Biochemist: Here are the two sequences. Numbering runs straight along each chain.
Target, a BppU N-terminal domain-containing protein from Streptosporangiaceae: MAQLLKLRLIEGNDDTVELAITRNGAAVPLADADIELLLKTTEYQTDDDAVLLSRDGGEITVTDADAGLAEATLDGSLITADLTWWRCDVIDAGARHTALYGDLEVTNV
Starting binder, a nanobody: QVQLVESGGGLVQPGGSLRLSCAASGSLLSFHSVGWYRQAPGEQRESVASMKLLGGTDYADSVKGRFTISRDNAKNTVALQMNSLKPEDTAVYYCHALRVRSGVETDYWGQGTQVTVSS

Computed backbone of the complex, before any changes:
Amino acid sequence: MAQLLKLRLIEGNDDTVELAITRNGAAVPLADADIELLLKTTEYQTDDDAVLLSRDGGEITVTDADAGLAEATLDGSLITADLTWWRCDVIDAGARHTALYGDLEVTNV
Amino acid sequence: QVQLVESGGGLVQPGGSLRLSCAASGSLLSFHSVGWYRQAPGEQRESVASMKLLGGTDYADSVKGRFTISRDNAKNTVALQMNSLKPEDTAVYYCHALRVRSGVETDYWGQGTQVTVSS
Repeated sequence: MAQLLKLRLIEGNDDTVELAITRNGAAVPLADADIELLLKTTEYQTDDDAVLLSRDGGEITVTDADAGLAEATLDGSLITADLTWWRCDVIDAGARHTALYGDLEVTNV
Repeated sequence: QVQLVESGGGLVQPGGSLRLSCAASGSLLSFHSVGWYRQAPGEQRESVASMKLLGGTDYADSVKGRFTISRDNAKNTVALQMNSLKPEDTAVYYCHALRVRSGVETDYWGQGTQVTVSS
């Protein structure tokens, strides 16, 4: 079951987003999984237009595979105030499951 | 389908400068890396410069210190500033983007722009 979660970032700041991947309350093992983080201007923006980070691309690091823990490194140039939505997918054995999603609030301080 | 379109090629004298630009139809921030390759007649296509999504850059040894890659996120373009050009830089230059999804690497190529360095 995907978890609805609001994410808050500051425009232009380098940041690290910690991801805790669970399914039905249990940690999802990440040893062989790809992980995608998509930052979008709206919920309905297509993935081709999103900011796309992935484990296979080298932007997401699994920090504890048995505990379902990963982190995404975000260069500040990727974080703009027009982003309003985010989604995190787990891909394992060819199956894609959304793990986390929700409102993204980027503040211009 | 992603389309990449290069501009800025031409004829220039040795020691001159050119700036190449590449525009994309999808977001360049959906790619693991973007960059430039070149191919001279009778030679294999070679990497010239690349920029990863997180900002890391890599350059061919033959262009280090002379060429600079940059990305303009607002314009959704990647550029190559080429200074101190040499006849050996004469080639067709291609914009390249690499997307990695679920372990599948997909290469996207522009049609190329000719750069000629000659007296």
Where does the nanobody sit?

Structural biologist: On a largely acidic patch: target Glu36, Asp47 to Asp49, Asp56 and Glu59. Hydrophobic target residues Val51, Leu52, Leu53 and Leu78 belong to it too, as do target Arg87 and Arg96. All three binder loops take part. The structures are computed, and each effect on binding is likewise a calculation, based on how a structure prediction model scored the interface; nothing here is measured.

Biochemist: The first mutant is L29K/G56E/S102D. What do those positions touch?

Structural biologist: In CDR1, Leu29 packs against target Val51 and Leu78 and shares a backbone-to-backbone hydrogen bond with target Leu52. CDR2 Gly56 has no steady contact, and the backbone of CDR3 Ser102 bonds to target Asp34. The predicted effect is neutral, so the start remains the running best. The binder lands in a different pose, with Lys29 paired to target Glu36 and Asp102 to target Arg55. New charge pairs may offset the lost hydrophobic contact, but the shifted pose blurs the comparison.

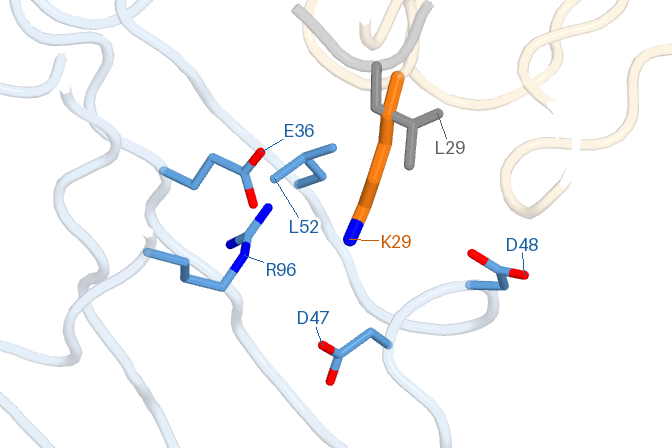
L29K, with the old side chain in gray, the new one in orange and target Glu36, Asp47, Asp48, Leu52 and Arg96 in blue. Each close-up shows one of several predicted models, with close polar atoms joined by dashes; the text follows the consensus of the predictions, so the two can differ.

Biochemist: Next, R99Y/V100W/R101P, all in CDR3.

Structural biologist: Arg99 forms a salt bridge with target Asp48, and Val100 packs against target Asp56 and Gly57. Arg101 pairs with target Glu36 and Asp47, though target Arg87 and Arg96 are close by. This mutant ranks far lower and is dropped. The model can't place it reliably, so there are no new contacts to read. Losing two positive charges opposite acids is a likely cause.

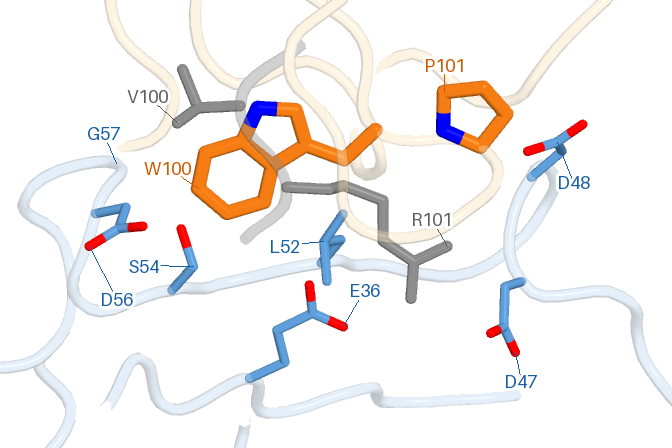
V100W and R101P laid onto the earlier pose, with target Glu36, Asp47, Asp48, Leu52, Ser54, Asp56 and Gly57.

Biochemist: Then a single change at the start of CDR1, G26T.

Structural biologist: Gly26 only grazes target Asp48 and Asp49. The predicted effect is positive, and G26T joins the running best. Thr26 now packs against target Asp48, and the backbone of neighboring Ser27 gains a hydrogen bond to target Asp49, while Leu54 loses its contact with target Thr73. Glycine has no side chain, so the added contact surface probably helps.

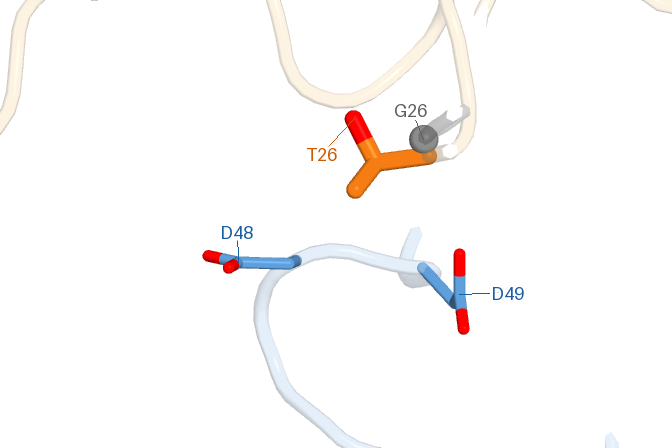
G26T beside target Asp48 and Asp49.

Biochemist: On that background, S27W/L53Y/R101N touches all three loops.

Structural biologist: Ser27 bonds through its backbone to target Asp48 and Asp49. CDR2 Leu53 packs against target Glu59 and Leu78, and Arg101 still pairs with target Glu36 and Asp47. The predicted effect is strongly negative, and the running best stands. No dependable placement emerges. Asn101 is neutral and can't form those salt bridges, which may contribute, but the three changes can't be separated.

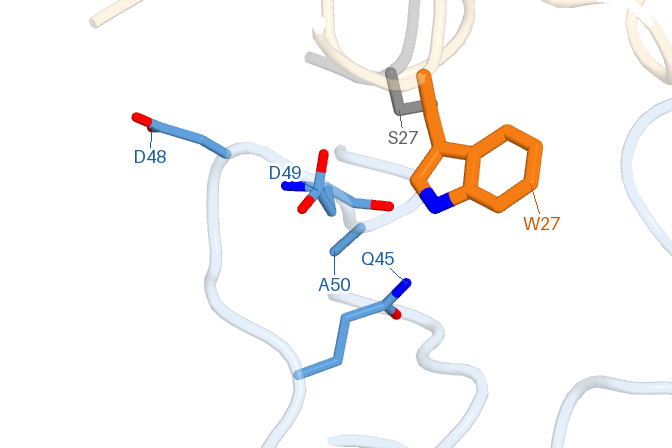
S27W laid onto the earlier pose, near target Gln45, Asp48, Asp49 and Ala50.

Biochemist: S27A/L29V/S102T looks gentler on paper. What is at stake?

Structural biologist: Ser27 and Leu29 have the contacts already described. Ser102 now bonds through its backbone to target Glu36 and through its side chain to target Arg96. The mutant ranks far lower, so none of it is kept. Val29 keeps every Leu29 contact, but Ala27 loses both backbone bonds. Thr102 keeps the backbone bond and packs against target Ile91, without the bond to target Arg96. Fewer polar contacts may explain the drop.

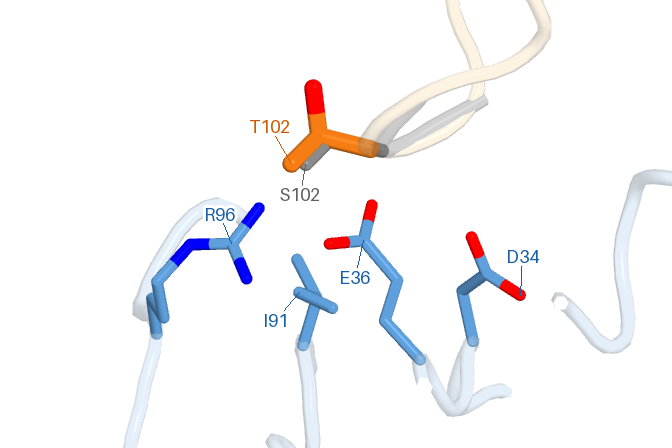
S102T with target Asp34, Glu36, Ile91 and Arg96.

Biochemist: What about H32R/R101Y/S102R?

Structural biologist: His32, in CDR1, packs against target Gly57, and its side chain bonds to that residue's backbone and to target Glu59. Arg101 and Ser102 are as before. The predicted effect is strongly negative; the running best is unchanged. The pose can't be trusted. One plausible factor is that Arg102 puts positive charge near target Arg96 while Tyr101 removes it near the acids.

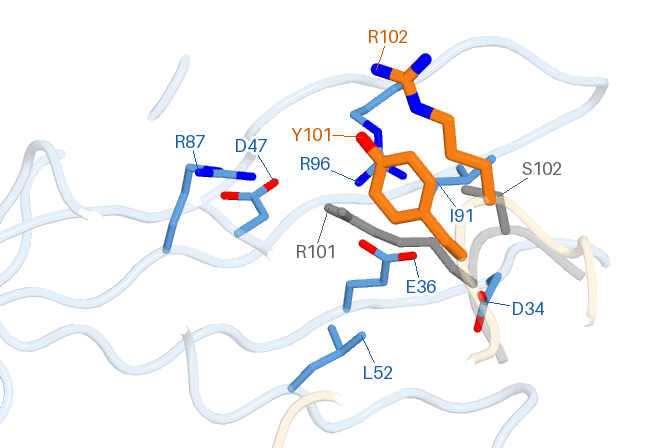
R101Y and S102R laid onto the earlier pose, with target Asp34, Glu36, Asp47, Leu52, Arg87, Ile91 and Arg96.

Biochemist: R99Q/R101K/S102A keeps one positive charge and removes another.

Structural biologist: The old side chains pair with target Asp48 from Arg99, with target Glu36 and Asp47 from Arg101, and with target Arg96 from Ser102. This one also ranks far lower and is set aside. Gln99 finds no steady partner, Lys101 switches to target Asp48, and Ala102 keeps only its backbone bond. Gly103 loses its backbone bond to target Asp56. The net loss of charge pairing is a reasonable explanation.

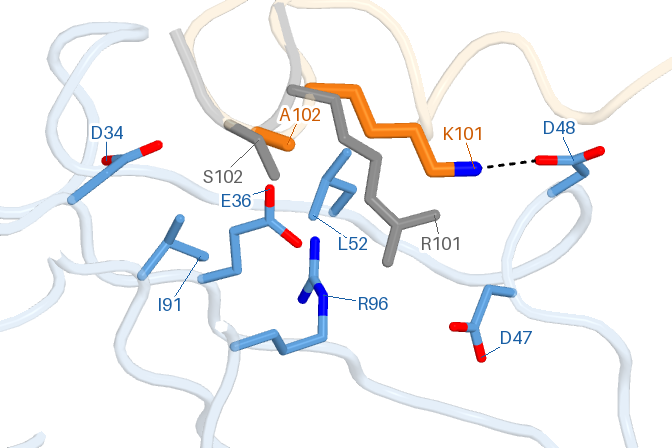
R101K and S102A with target Asp34, Glu36, Asp47, Asp48, Leu52, Ile91 and Arg96.

Biochemist: Now CDR2, plus one CDR3 position: L53I/L54Y/G103R.

Structural biologist: Leu53 packs against target Glu59 and Leu78, Leu54 against target Glu59, and the backbone of Gly103 bonds to target Asp56. The predicted effect is strongly negative, leaving the running best alone. Without a reliable pose, the contacts don't show which change is responsible.

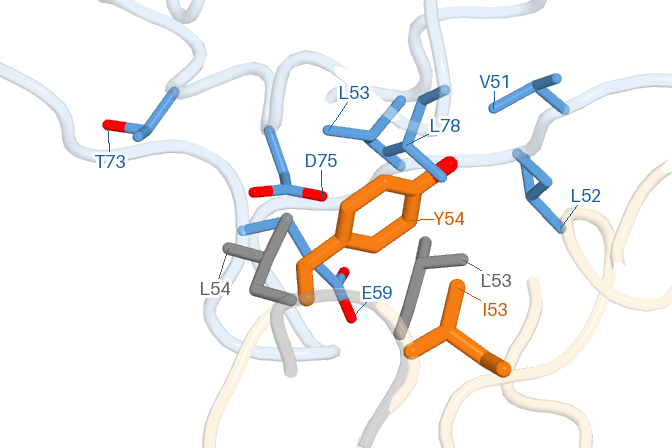
L53I and L54Y laid onto the earlier pose, with target Val51, Leu52, Leu53, Glu59, Thr73, Asp75 and Leu78.

Biochemist: And S27K/S30Y/R101V?

Structural biologist: Ser27 holds target Asp48 and Asp49 through its backbone, the side chain of Ser30 bonds to the backbone of target Asp48, and Arg101 has its two acidic partners. The mutant ranks far lower and goes no further. Its modelled position is too uncertain to interpret. Val101 has no charge to offer target Glu36 and Asp47, a likely part of the problem.

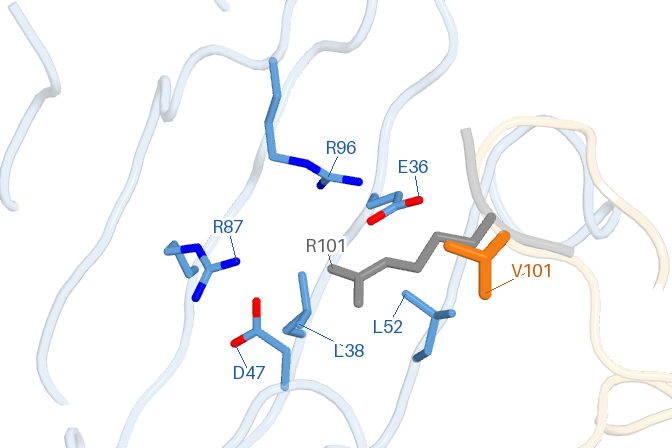
R101V with target Glu36, Leu38, Asp47, Leu52, Arg87 and Arg96.

Biochemist: L29I/S102A/G103Y comes next.

Structural biologist: Leu29 packs against target Val51 and Leu78, Ser102 bonds to target Glu36 and Arg96, and Gly103 bonds to target Asp56. The predicted effect is strongly negative, so the running best holds. The model commits to no clear pose. Ala102 can't replace the side-chain bond to target Arg96, but whether that decides the result is unclear.

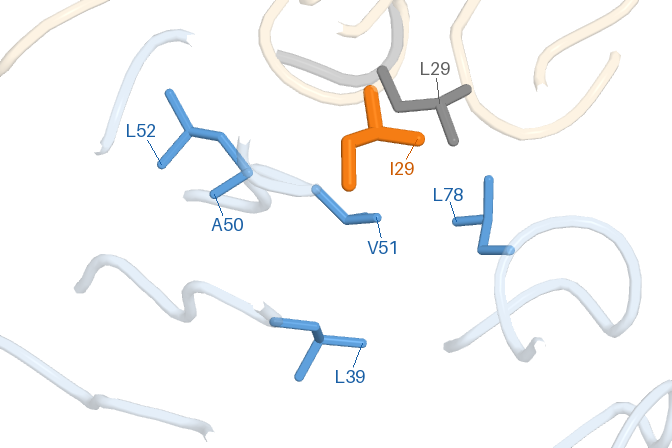
L29I laid onto the earlier pose, with target Leu39, Ala50, Val51, Leu52 and Leu78.

Biochemist: L29I returns in L29I/L53F/L54N.

Structural biologist: All three leucines make hydrophobic contacts: Leu29 with target Val51 and Leu78, Leu53 with target Leu78 and Glu59, Leu54 with target Glu59. Again the mutant ranks far lower, and nothing carries over. Its placement is unreliable. Polar Asn54 and bulkier Phe53 may both fit poorly, but that remains a guess.

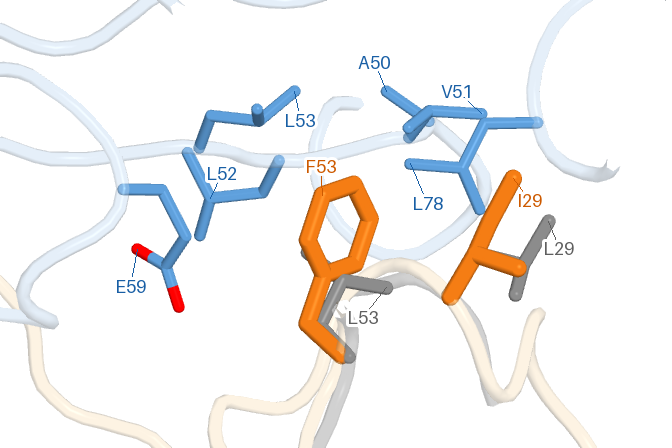
L29I and L53F laid onto the earlier pose, with target Ala50, Val51, Leu52, Leu53, Glu59 and Leu78.

Biochemist: H32R/R101K/G103R combines changes at three positions we have already met.

Structural biologist: His32 contacts target Gly57 and Glu59, Arg101 pairs with target Glu36 and Asp47, and Gly103 has only its backbone bond to target Asp56. The predicted effect is positive, and all three changes enter the running best. Arg103 forms a salt bridge with target Asp56, bonds to the backbone of target Asp32 and packs against target Ala33, Asp34 and Ile91. Lys101 keeps target Asp47 but not Glu36, and Arg32 packs against target Asp56 and Gly57. The new charge pair at 103 probably helps, though the changes arrive together.

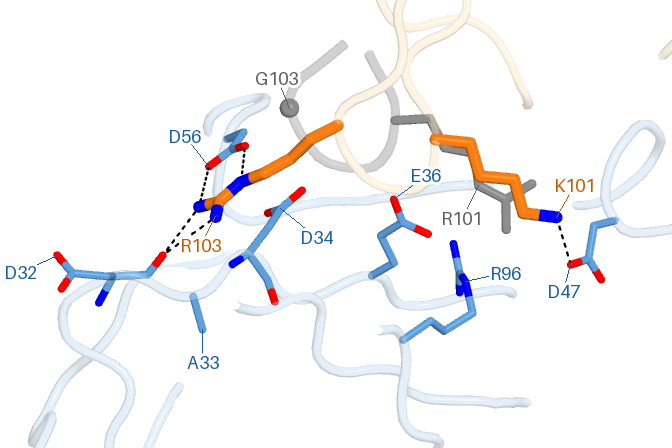
R101K and G103R with target Asp32, Ala33, Asp34, Glu36, Asp47, Asp56 and Arg96.

Biochemist: R103K then tests that position alone.

Structural biologist: Arg103 has the contacts just listed. The predicted effect is strongly negative, so arginine stays. No trustworthy pose appears, even though lysine keeps the positive charge. Charge alone therefore seems insufficient; arginine's larger, more polar end group may matter.

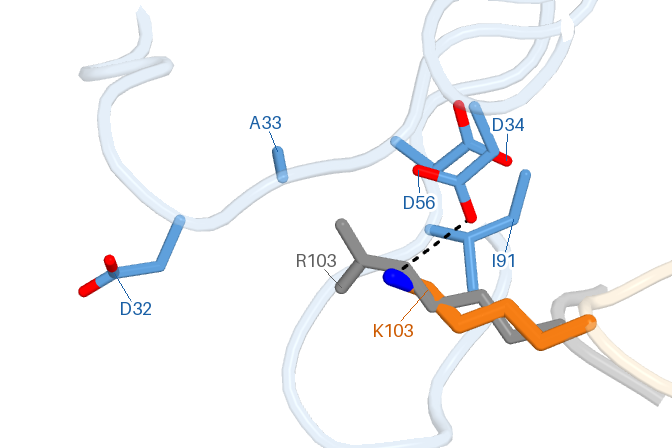
R103K with target Asp32, Ala33, Asp34, Asp56 and Ile91.

Biochemist: R32P/S102L/R103S?

Structural biologist: Arg32 packs against target Asp56 and Gly57, Ser102 bonds to target Glu36 and Arg96, and Arg103 pairs with target Asp56. This mutant ranks far lower and is rejected, with no clear pose. Ser103 is short and uncharged, so it can't replace the salt bridge, a probable contributor.

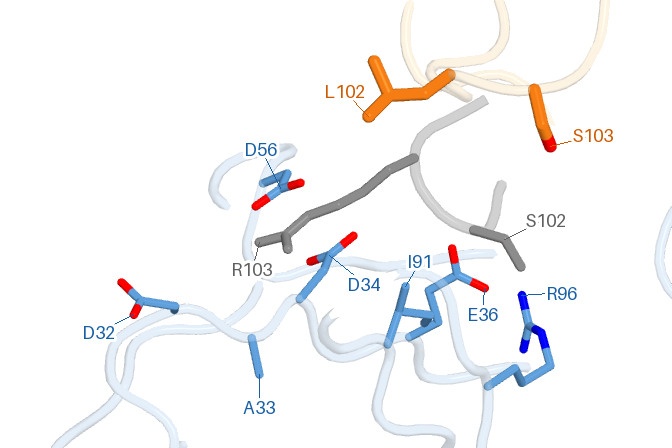
S102L and R103S laid onto the earlier pose, with target Asp32, Ala33, Asp34, Glu36, Asp56, Ile91 and Arg96.

Biochemist: And R32M/S102R/R103S, at the same three positions?

Structural biologist: The old contacts are the same. The predicted effect is strongly negative, and the running best persists. The pose is again unresolved. Ser103 gives up the pairing with target Asp56, and Arg102 brings like charge towards target Arg96; either could hurt.

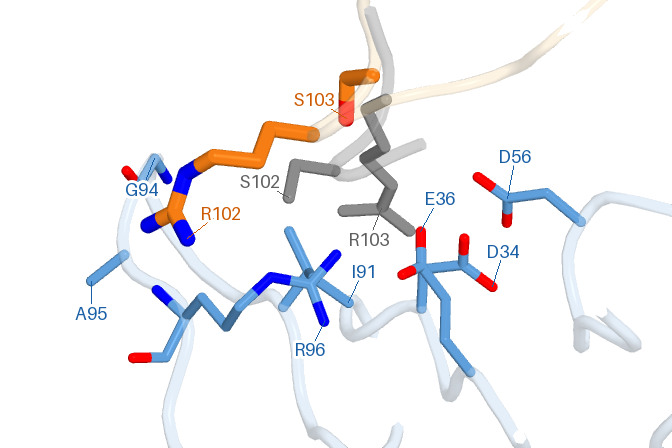
S102R and R103S laid onto the earlier pose, with target Asp34, Glu36, Asp56, Ile91, Gly94, Ala95 and Arg96.

Biochemist: S30H/R32Y/R103N?

Structural biologist: Ser30 bonds to the backbone of target Asp48, Arg32 packs against target Asp56 and Gly57, and Arg103 has its salt bridge. The mutant ranks far lower, and the running best remains. The model offers no firm placement. Asn103 is polar but uncharged, so losing the salt bridge is again a likely factor.

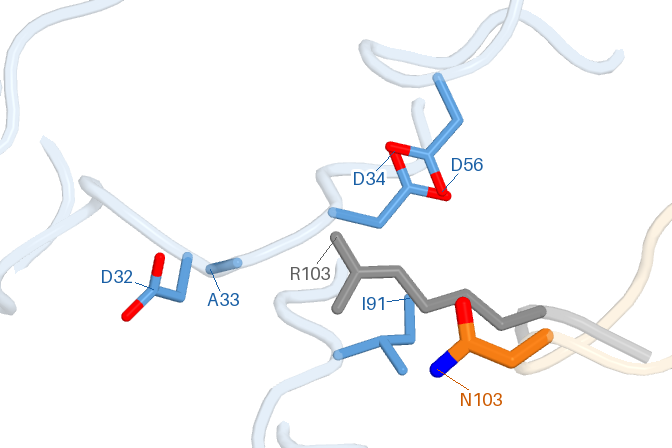
R103N laid onto the earlier pose, with target Asp32, Ala33, Asp34, Asp56 and Ile91.

Biochemist: R32H/S33T/S102D restores the original histidine.

Structural biologist: Arg32 packs against target Asp56 and Gly57, Ser33 has no steady contact, and Ser102 bonds to target Glu36 and Arg96. The predicted effect is positive, and all three changes are adopted. Asp102 keeps its backbone bond to target Glu36 and forms a salt bridge with target Arg96. His32 bonds to the backbone of target Gly57, while Thr33 still touches nothing steadily. Opposite charges at 102 probably help, but the contributions aren't separated.

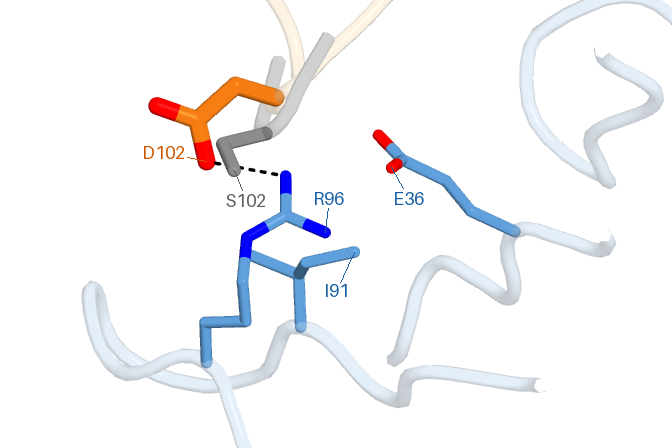
S102D with target Glu36, Ile91 and Arg96.

Biochemist: So where does the running best end up?

Structural biologist: It carries G26T/S33T/R101K/S102D/G103R, and it ranks far higher than the start.
Final design: QVQLVESGGGLVQPGGSLRLSCAASTSLLSFHTVGWYRQAPGEQRESVASMKLLGGTDYADSVKGRFTISRDNAKNTVALQMNSLKPEDTAVYYCHALRVKDRVETDYWGQGTQVTVSS

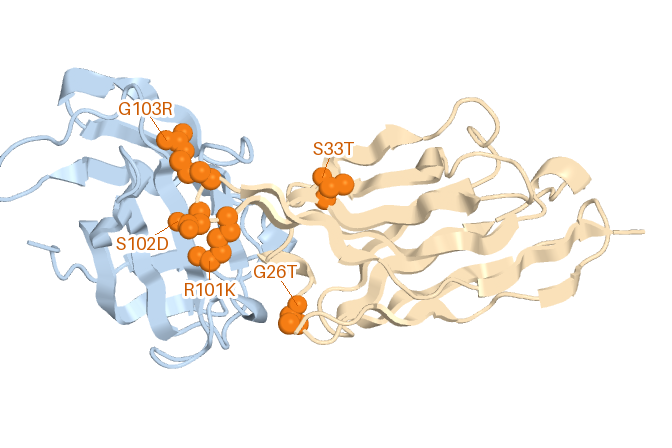
The whole final complex, with the target in pale blue, the binder in pale orange and the changed side chains as orange spheres.

Biochemist: What does this target want from a binder?

Structural biologist: The predictions favor matching charge along CDR3. Position 103 has the clearest case: arginine reaches target Asp56, and lysine fails there even as a lone change. Position 101 favors a positive side chain facing target Glu36 and Asp47; lysine serves in the final design, though it also appears in a losing mutant. Arg99 pairs with target Asp48, and both its replacements lose in company. At 102, aspartate suits target Arg96, whereas arginine appears only in losing mutants.

In CDR1, Thr26 is supported by its own test. Ser27 and Ser30 are best left alone, and 32 tolerates histidine or arginine. Leucines at 29, 53 and 54 cover the hydrophobic part of the site; their substitutes never improve the prediction, but always alongside other changes. What to avoid, then, is uncharged residues at 101 and 103, positive charge at 102, and casual swaps of those leucines.